Biochemist: The target is a head decoration protein from Xanthomonadaceae, possibly one domain of it: MKSTPITATAFKTGNSPFLRGGSATFSNLSASAATLQGSDTEAGTYTTLATLPATSQTEVQNLPQWIKLSAAGTVYALAG

The starting binder is a nanobody: QVQLQESGGGLVQAGGSLRLSCTVSGRLSSSSQLGWFRQAAGKGREFVAAMFVFLGYAYHTDSVKGRFTISKDSAKNTMYLQMNSLKPEDTAVYYCAHIVGGSLRDVNDPGINWGQGTQVTVSS

The predicted pose of the binder on its target:
Amino acid sequence: MKSTPITATAFKTGNSPFLRGGSATFSNLSASAATLQGSDTEAGTYTTLATLPATSQTEVQNLPQWIKLSAAGTVYALAG
Amino acid sequence: QVQLQESGGGLVQAGGSLRLSCTVSGRLSSSSQLGWFRQAAGKGREFVAAMFVFLGYAYHTDSVKGRFTISKDSAKNTMYLQMNSLKPEDTAVYYCAHIVGGSLRDVNDPGINWGQGTQVTVSS
């Protein structure tokens, strides 16, 4: 089983076979909630796509071209 | 929903070990978590341990960390809870649990699918 780590550094969704379909399951392995953000451009304004509760898996659809966490965390994406 | 069947409960002396099994019928998804809760007499049901089924990542409540290990069979139909260094305070009914999405850490999540429970009794 392969997954894509998601960090506070912007990641282009088209670069991952798990993300390019426009939806994915985000697994937050941390004891703290994480915030997934997205933008249509790498340097654009990032807005919140979802709050990822601690130790949870959250499906997110309609992913934009660029995603990141608002702060460093332990999050992995699997195809949704 | 999947169906869950616990087994392996019983009476054990303090300091002993016991392995619980949870046989899963039905399909698991990439968003499935499986885990264990327990309920001591007169108390609420509390989280013990769980795992992200596809990622294999496990997490536990602090009081069982280092003593209990959650795992699954490579054939993927059975989850286990290996309980070592058992104490009388571990006495409870243990429930297997499943959720799709969300987190098993929240005992009140209405999406949790519960097994029937198996009694573990630790004598001094």

Where does it sit?

Structural biologist: On target strands carrying Thr25, Ser27, Asn28, Thr55 to Gln57, Leu78 and Ala79, and on loop residues Met1, Ser3, Leu29 and Ala54. Numbering is sequential along each chain, with no antibody scheme. All the structures and binding outcomes here are predictions, not measurements.

Biochemist: What does Ser30His do in the binder's CDR1?

Structural biologist: Predicted binding stays about the same. The hydrogen bond to target Gln57 survives, since it uses the binder's backbone. Histidine adds packing against target Met1, but binder Leu55 loses touch with target Leu78, perhaps cancelling the gain. The parent sequence stands.

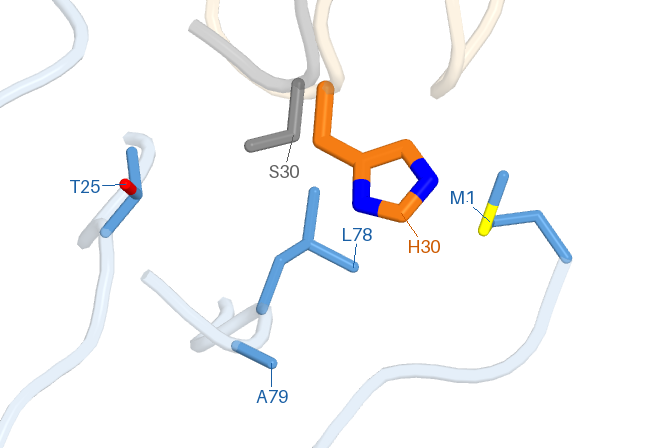
Ser30His near target Met1, Thr25 and Leu78, with the old side chain gray, the new one orange and target residues blue. These views use one predicted model apiece and draw its polar contacts as dashes; a bond that most other predictions lack is treated as absent in the text.

Biochemist: And Ser103Phe, in CDR3?

Structural biologist: It is predicted to weaken binding greatly. Serine hydrogen-bonds to target Thr55, backbone and side chain alike, and rests against Ser56. Phenylalanine has no hydroxyl and is probably too bulky; no reliable pose emerges.

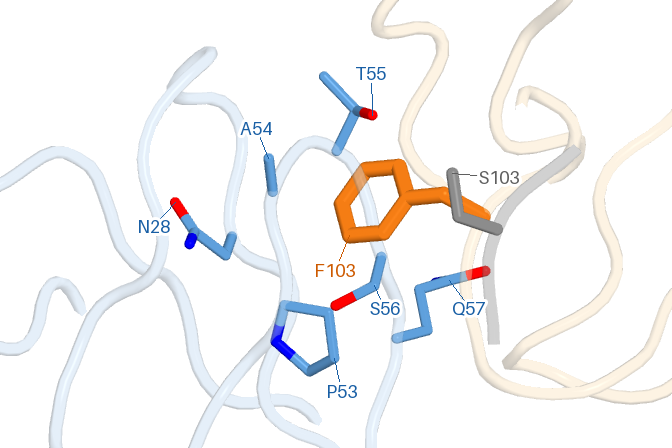
Ser103Phe laid onto the parent's pose beside target Thr55 and Ser56.

Biochemist: What about Phe52Glu, in CDR2?

Structural biologist: A large weakening of binding is predicted. Phenylalanine lies against target Ser27, Leu29 and Thr55 through Gln57. The variant cannot be placed confidently, plausibly because covering this uncharged patch would strip water from the carboxylate.

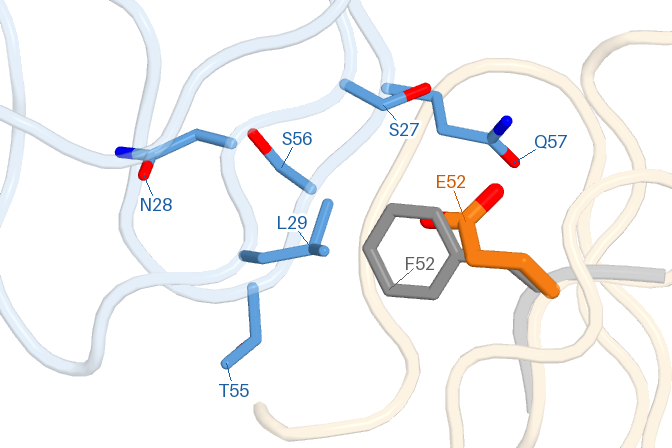
Phe52Glu laid onto the parent's pose near target Ser27, Leu29 and Gln57.

Biochemist: Leu55Thr, in the same loop?

Structural biologist: This is predicted to weaken binding sharply. Binder Leu55 makes a hydrophobic contact with target Leu78. The shorter, more polar threonine may not sustain it, though there is no dependable pose to inspect.

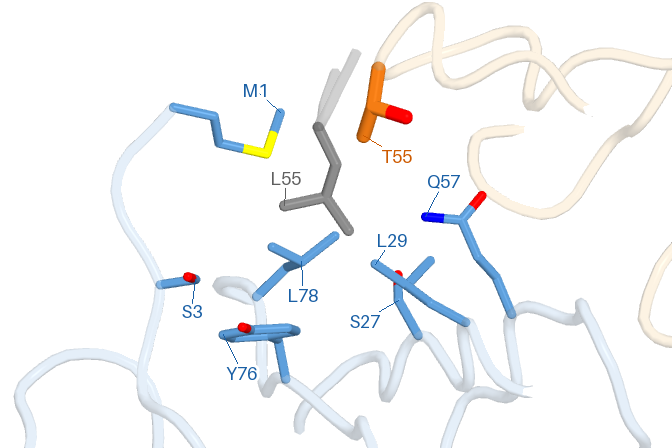
Leu55Thr with target Leu29, Tyr76 and Leu78.

Biochemist: How does Gln33Phe fare in CDR1?

Structural biologist: Predicted binding is much weaker. Glutamine only grazes target Thr55 through Gln57, so lost contacts hardly explain why the pose becomes uncertain. A rigid ring may crowd the interface.

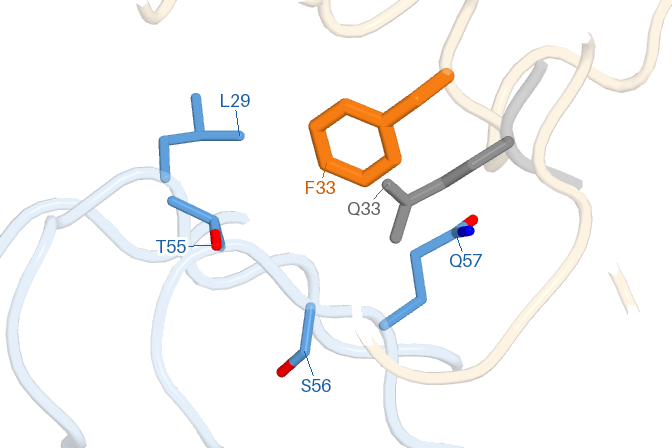
Gln33Phe beside target Thr55, Ser56 and Gln57.

Biochemist: And Gly102Tyr in CDR3?

Structural biologist: Predicted binding is essentially unchanged. Tyrosine leans on target Pro53, and the backbone hydrogen bond to target Gln57 passes from binder position 102 to Gly101. Binder Ser103 trades its earlier contacts for packing and a backbone-to-backbone bond with target Thr55. The loop seems to adjust without net benefit, so glycine stays.

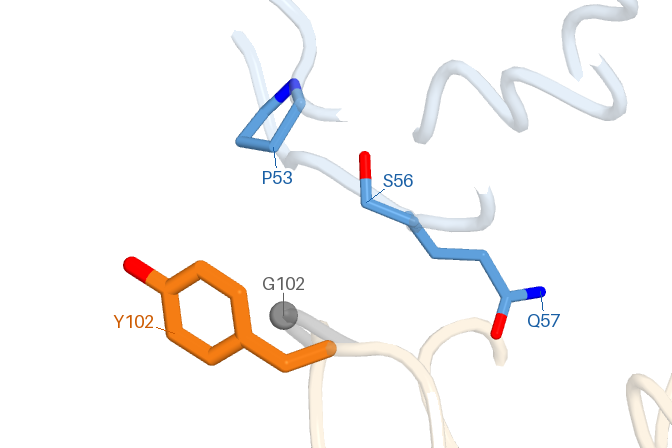
Gly102Tyr with target Pro53, Ser56 and Gln57.

Biochemist: What happens with Ser103Asp?

Structural biologist: The change is predicted to weaken binding severely, and leaves no trustworthy pose. Aspartate is fairly small, but it brings a charge and cannot donate a hydrogen bond as serine's hydroxyl can to target Thr55.

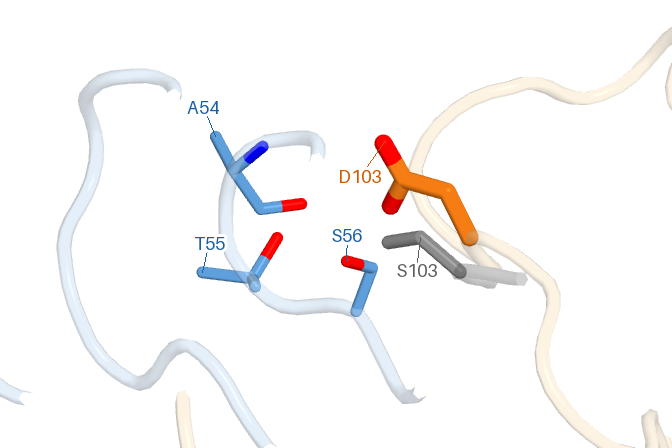
Ser103Asp laid onto the parent's pose near target Ala54, Thr55 and Ser56.

Biochemist: And Phe52Arg?

Structural biologist: Far weaker binding is predicted, with no convincing placement. Both charges now fare badly here, suggesting that the patch around target Leu29 prefers a nonpolar cover.

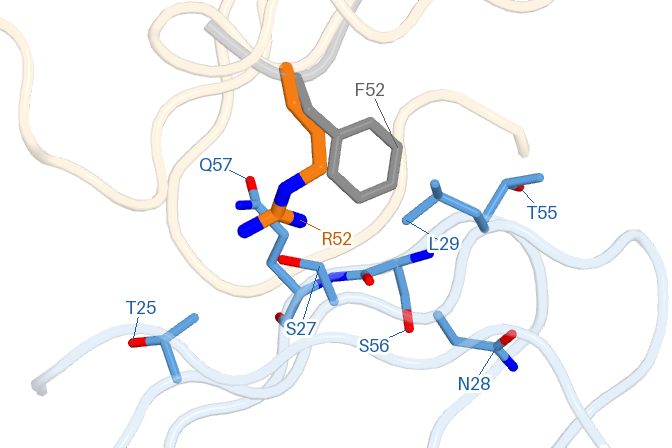
Phe52Arg laid onto the parent's pose near target Leu29 and Thr55 through Gln57.

Biochemist: What about Phe52Met?

Structural biologist: That is predicted to strengthen binding. Methionine gives up target Ser27 but keeps Leu29 and Thr55 through Gln57. Its flexible, nonpolar chain may fit more comfortably than a ring. In this design, binder Gln33 also hydrogen-bonds to the backbone of target Thr55. It becomes the parent sequence.

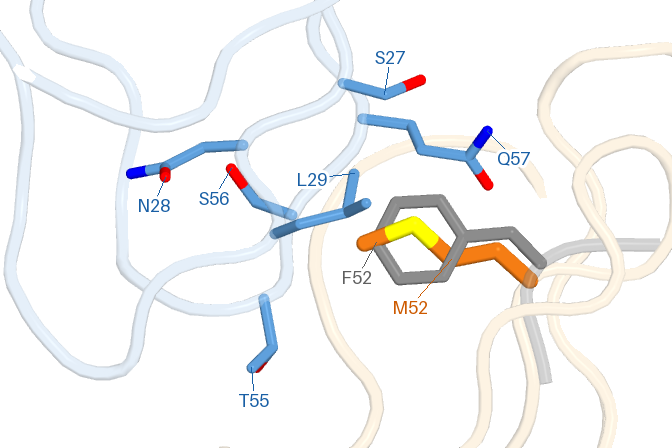
Phe52Met among target Ser27, Leu29 and Thr55 through Gln57.

Biochemist: On that background, Gly101Thr in CDR3?

Structural biologist: It is predicted to weaken binding. Glycine brushes target Gln57, and threonine merely adds a glancing touch on Glu59. Binder Ser31 packs against target Thr25 and takes over Ser30's bond to Gln57, while binder Gln33 and Ser103 each lose a hydrogen bond to target Thr55. The added side chain probably shifts the loops.

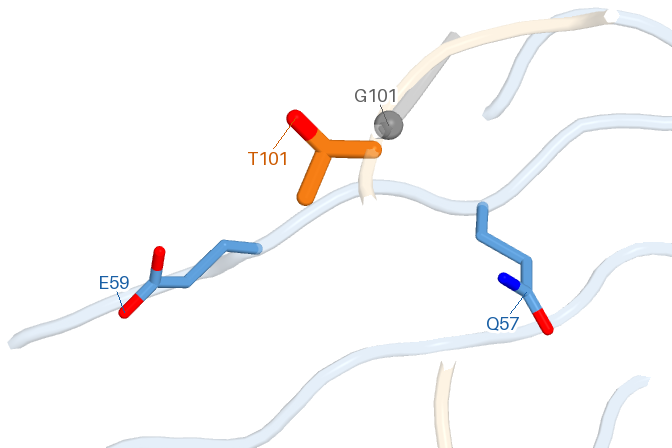
Gly101Thr near target Gln57 and Glu59.

Biochemist: Tyr57Arg, in CDR2?

Structural biologist: Binding is predicted to weaken. Arginine still lies against target Leu29 but lacks tyrosine's hydrogen bond to that residue's backbone. Binder Gln33 also loses its bond to target Thr55. Packing alone seems insufficient here.

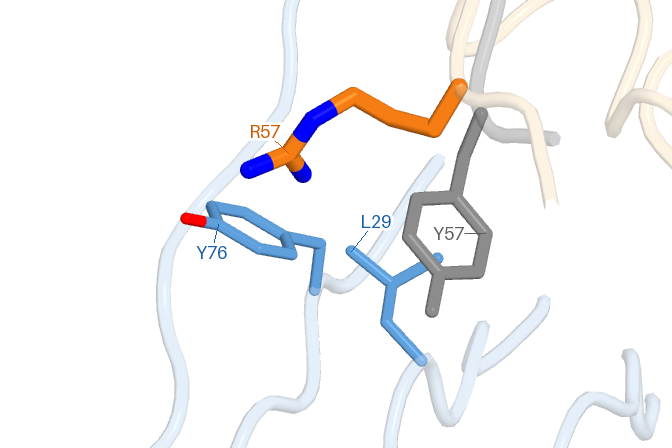
Tyr57Arg with target Leu29 and Tyr76.

Biochemist: How about Gln33Glu?

Structural biologist: The prediction is weaker binding. Glutamate lacks the amide donor and loses the bond to target Thr55's backbone, resting on Gln57 instead. Binder Ser30, Gly102 and Ser103 lose hydrogen bonds too. New contacts from binder Ser31 to target Thr25 and Gln57, and from binder Phe54 to target Lys2, apparently fail to compensate.

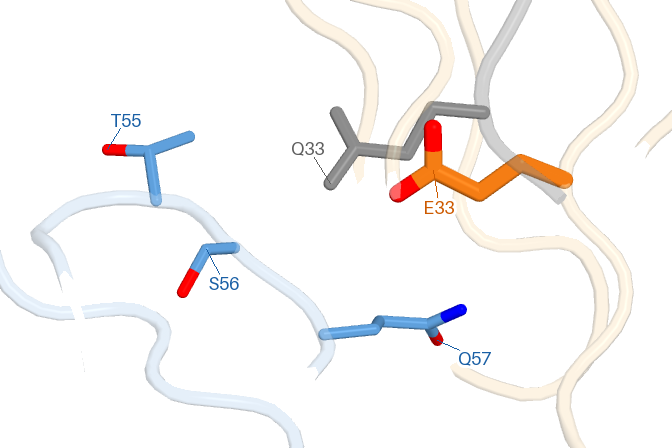
Gln33Glu beside target Thr55, Ser56 and Gln57.

Biochemist: And Met52Leu?

Structural biologist: It is predicted to weaken binding drastically, and no credible pose remains. Hydrophobicity alone is therefore not enough. Shorter, branched leucine may fail to span target Leu29 and Thr55 through Gln57 as methionine and phenylalanine do.

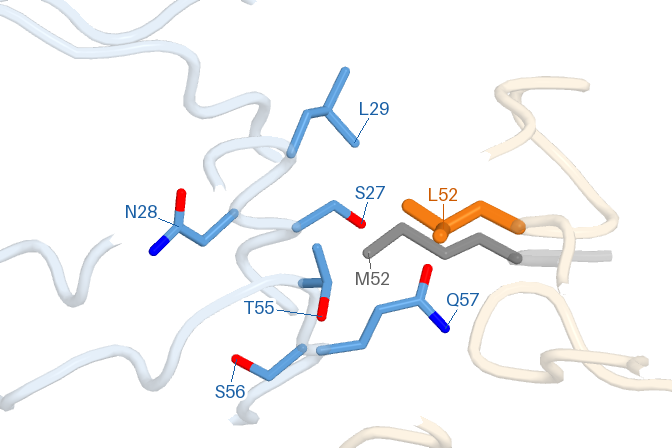
Met52Leu among target Leu29 and Thr55 through Gln57.

Biochemist: What does Tyr59Ser do on the CDR2 side?

Structural biologist: It weakens predicted binding. Tyrosine packs against target Thr55, which serine scarcely reaches. Binder Arg105 gains contact there, but binder Gln33 and Ser103 each lose a hydrogen bond to that threonine. The ring may help hold them in register.

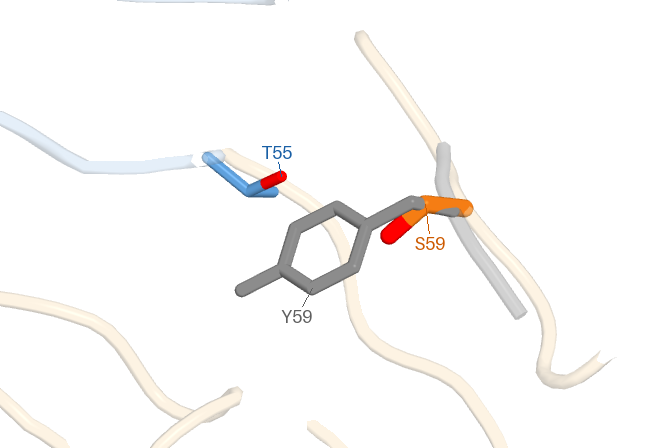
Tyr59Ser next to target Thr55.

Biochemist: Ser103Lys?

Structural biologist: Predicted binding weakens steeply, with no confident placement. Lysine can donate hydrogen bonds, but its long, charged chain probably cannot fit where serine meets target Thr55 and Ser56.

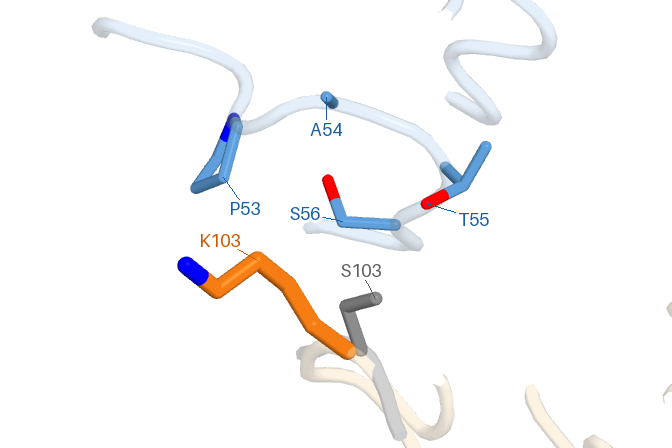
Ser103Lys near target Pro53 through Ser56.

Biochemist: And Ser103Thr?

Structural biologist: Binding is predicted to strengthen. Threonine preserves serine's hydrogen bonds to target Thr55 and its packing on Ser56. The contacts alone don't explain the gain, though the added methyl might steady the hydroxyl. The change joins Met52 in the parent sequence.

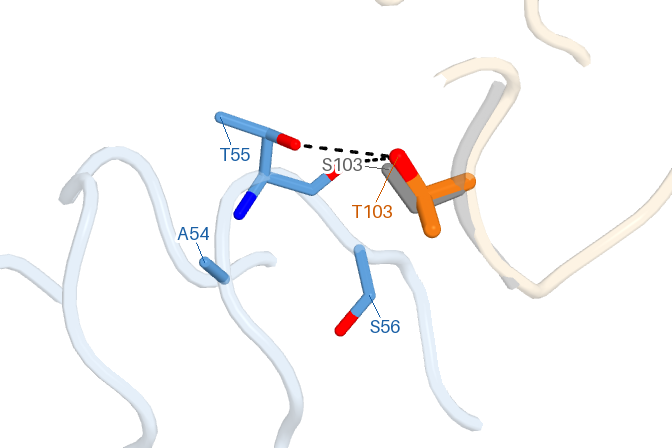
Ser103Thr beside target Ala54, Thr55 and Ser56.

Biochemist: What of Tyr57His?

Structural biologist: This change is predicted to strengthen binding. Like tyrosine, histidine both packs against target Leu29 and hydrogen-bonds to its backbone, whereas arginine only packed. The smaller ring may do so with better geometry, though the contacts don't show why. The parent sequence takes it up.

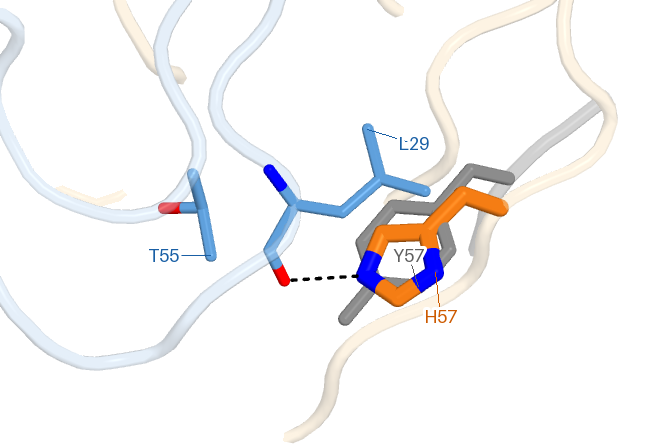
Tyr57His with target Leu29 and Thr55.

Biochemist: And Phe54Tyr in CDR2?

Structural biologist: Predicted binding holds roughly level. The ring leaves target Met1 for Lys2 and Leu78, apparently an even exchange, so phenylalanine stays.

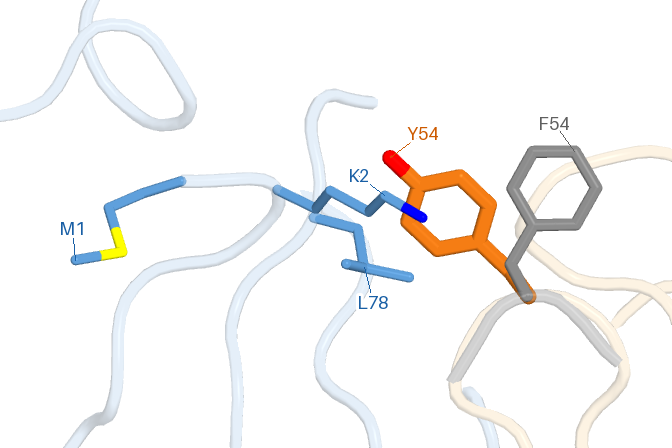
Phe54Tyr near target Met1, Lys2 and Leu78.

Biochemist: Which design is best overall?

Structural biologist: The one combining Phe52Met, Ser103Thr and Tyr57His: QVQLQESGGGLVQAGGSLRLSCTVSGRLSSSSQLGWFRQAAGKGREFVAAMMVFLGHAYHTDSVKGRFTISKDSAKNTMYLQMNSLKPEDTAVYYCAHIVGGTLRDVNDPGINWGQGTQVTVSS

It is predicted to bind far more strongly than the starting design, although confidence in its interface is only moderate.

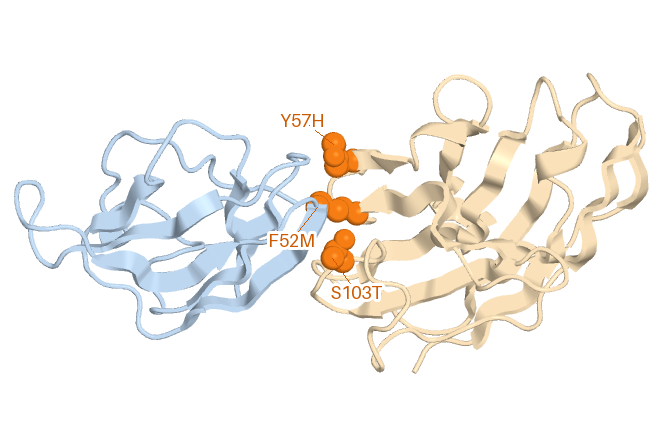
The final complex, with the target pale blue, the binder pale orange and side chains that differ from the start as orange spheres.

Biochemist: So what does this target want from a binder?

Structural biologist: The predictions favor a close, largely uncharged fit around target Leu29 and Thr55 through Gln57. On the binder, position 52 wants a nonpolar side chain with reach, preferably methionine. Position 103 wants a small hydroxyl side chain, preferably threonine. At 57, histidine does best, both packing and hydrogen-bonding to target Leu29.

Around these, the predictions favor keeping binder Leu55 against target Leu78, and binder Gln33's amide and Tyr59's ring against target Thr55, where binder Arg105 also hydrogen-bonds in the final design. Binder positions 30 and 102, which meet target Gln57 through their backbones, tolerate the larger residues tried, and 54 accepts either phenylalanine or tyrosine.

They disfavor charge at binder positions 33, 52, 57 and 103, bulky rings at 33 and 103, leucine at 52, threonine in place of Gly101, and small polar replacements at 55 and 59.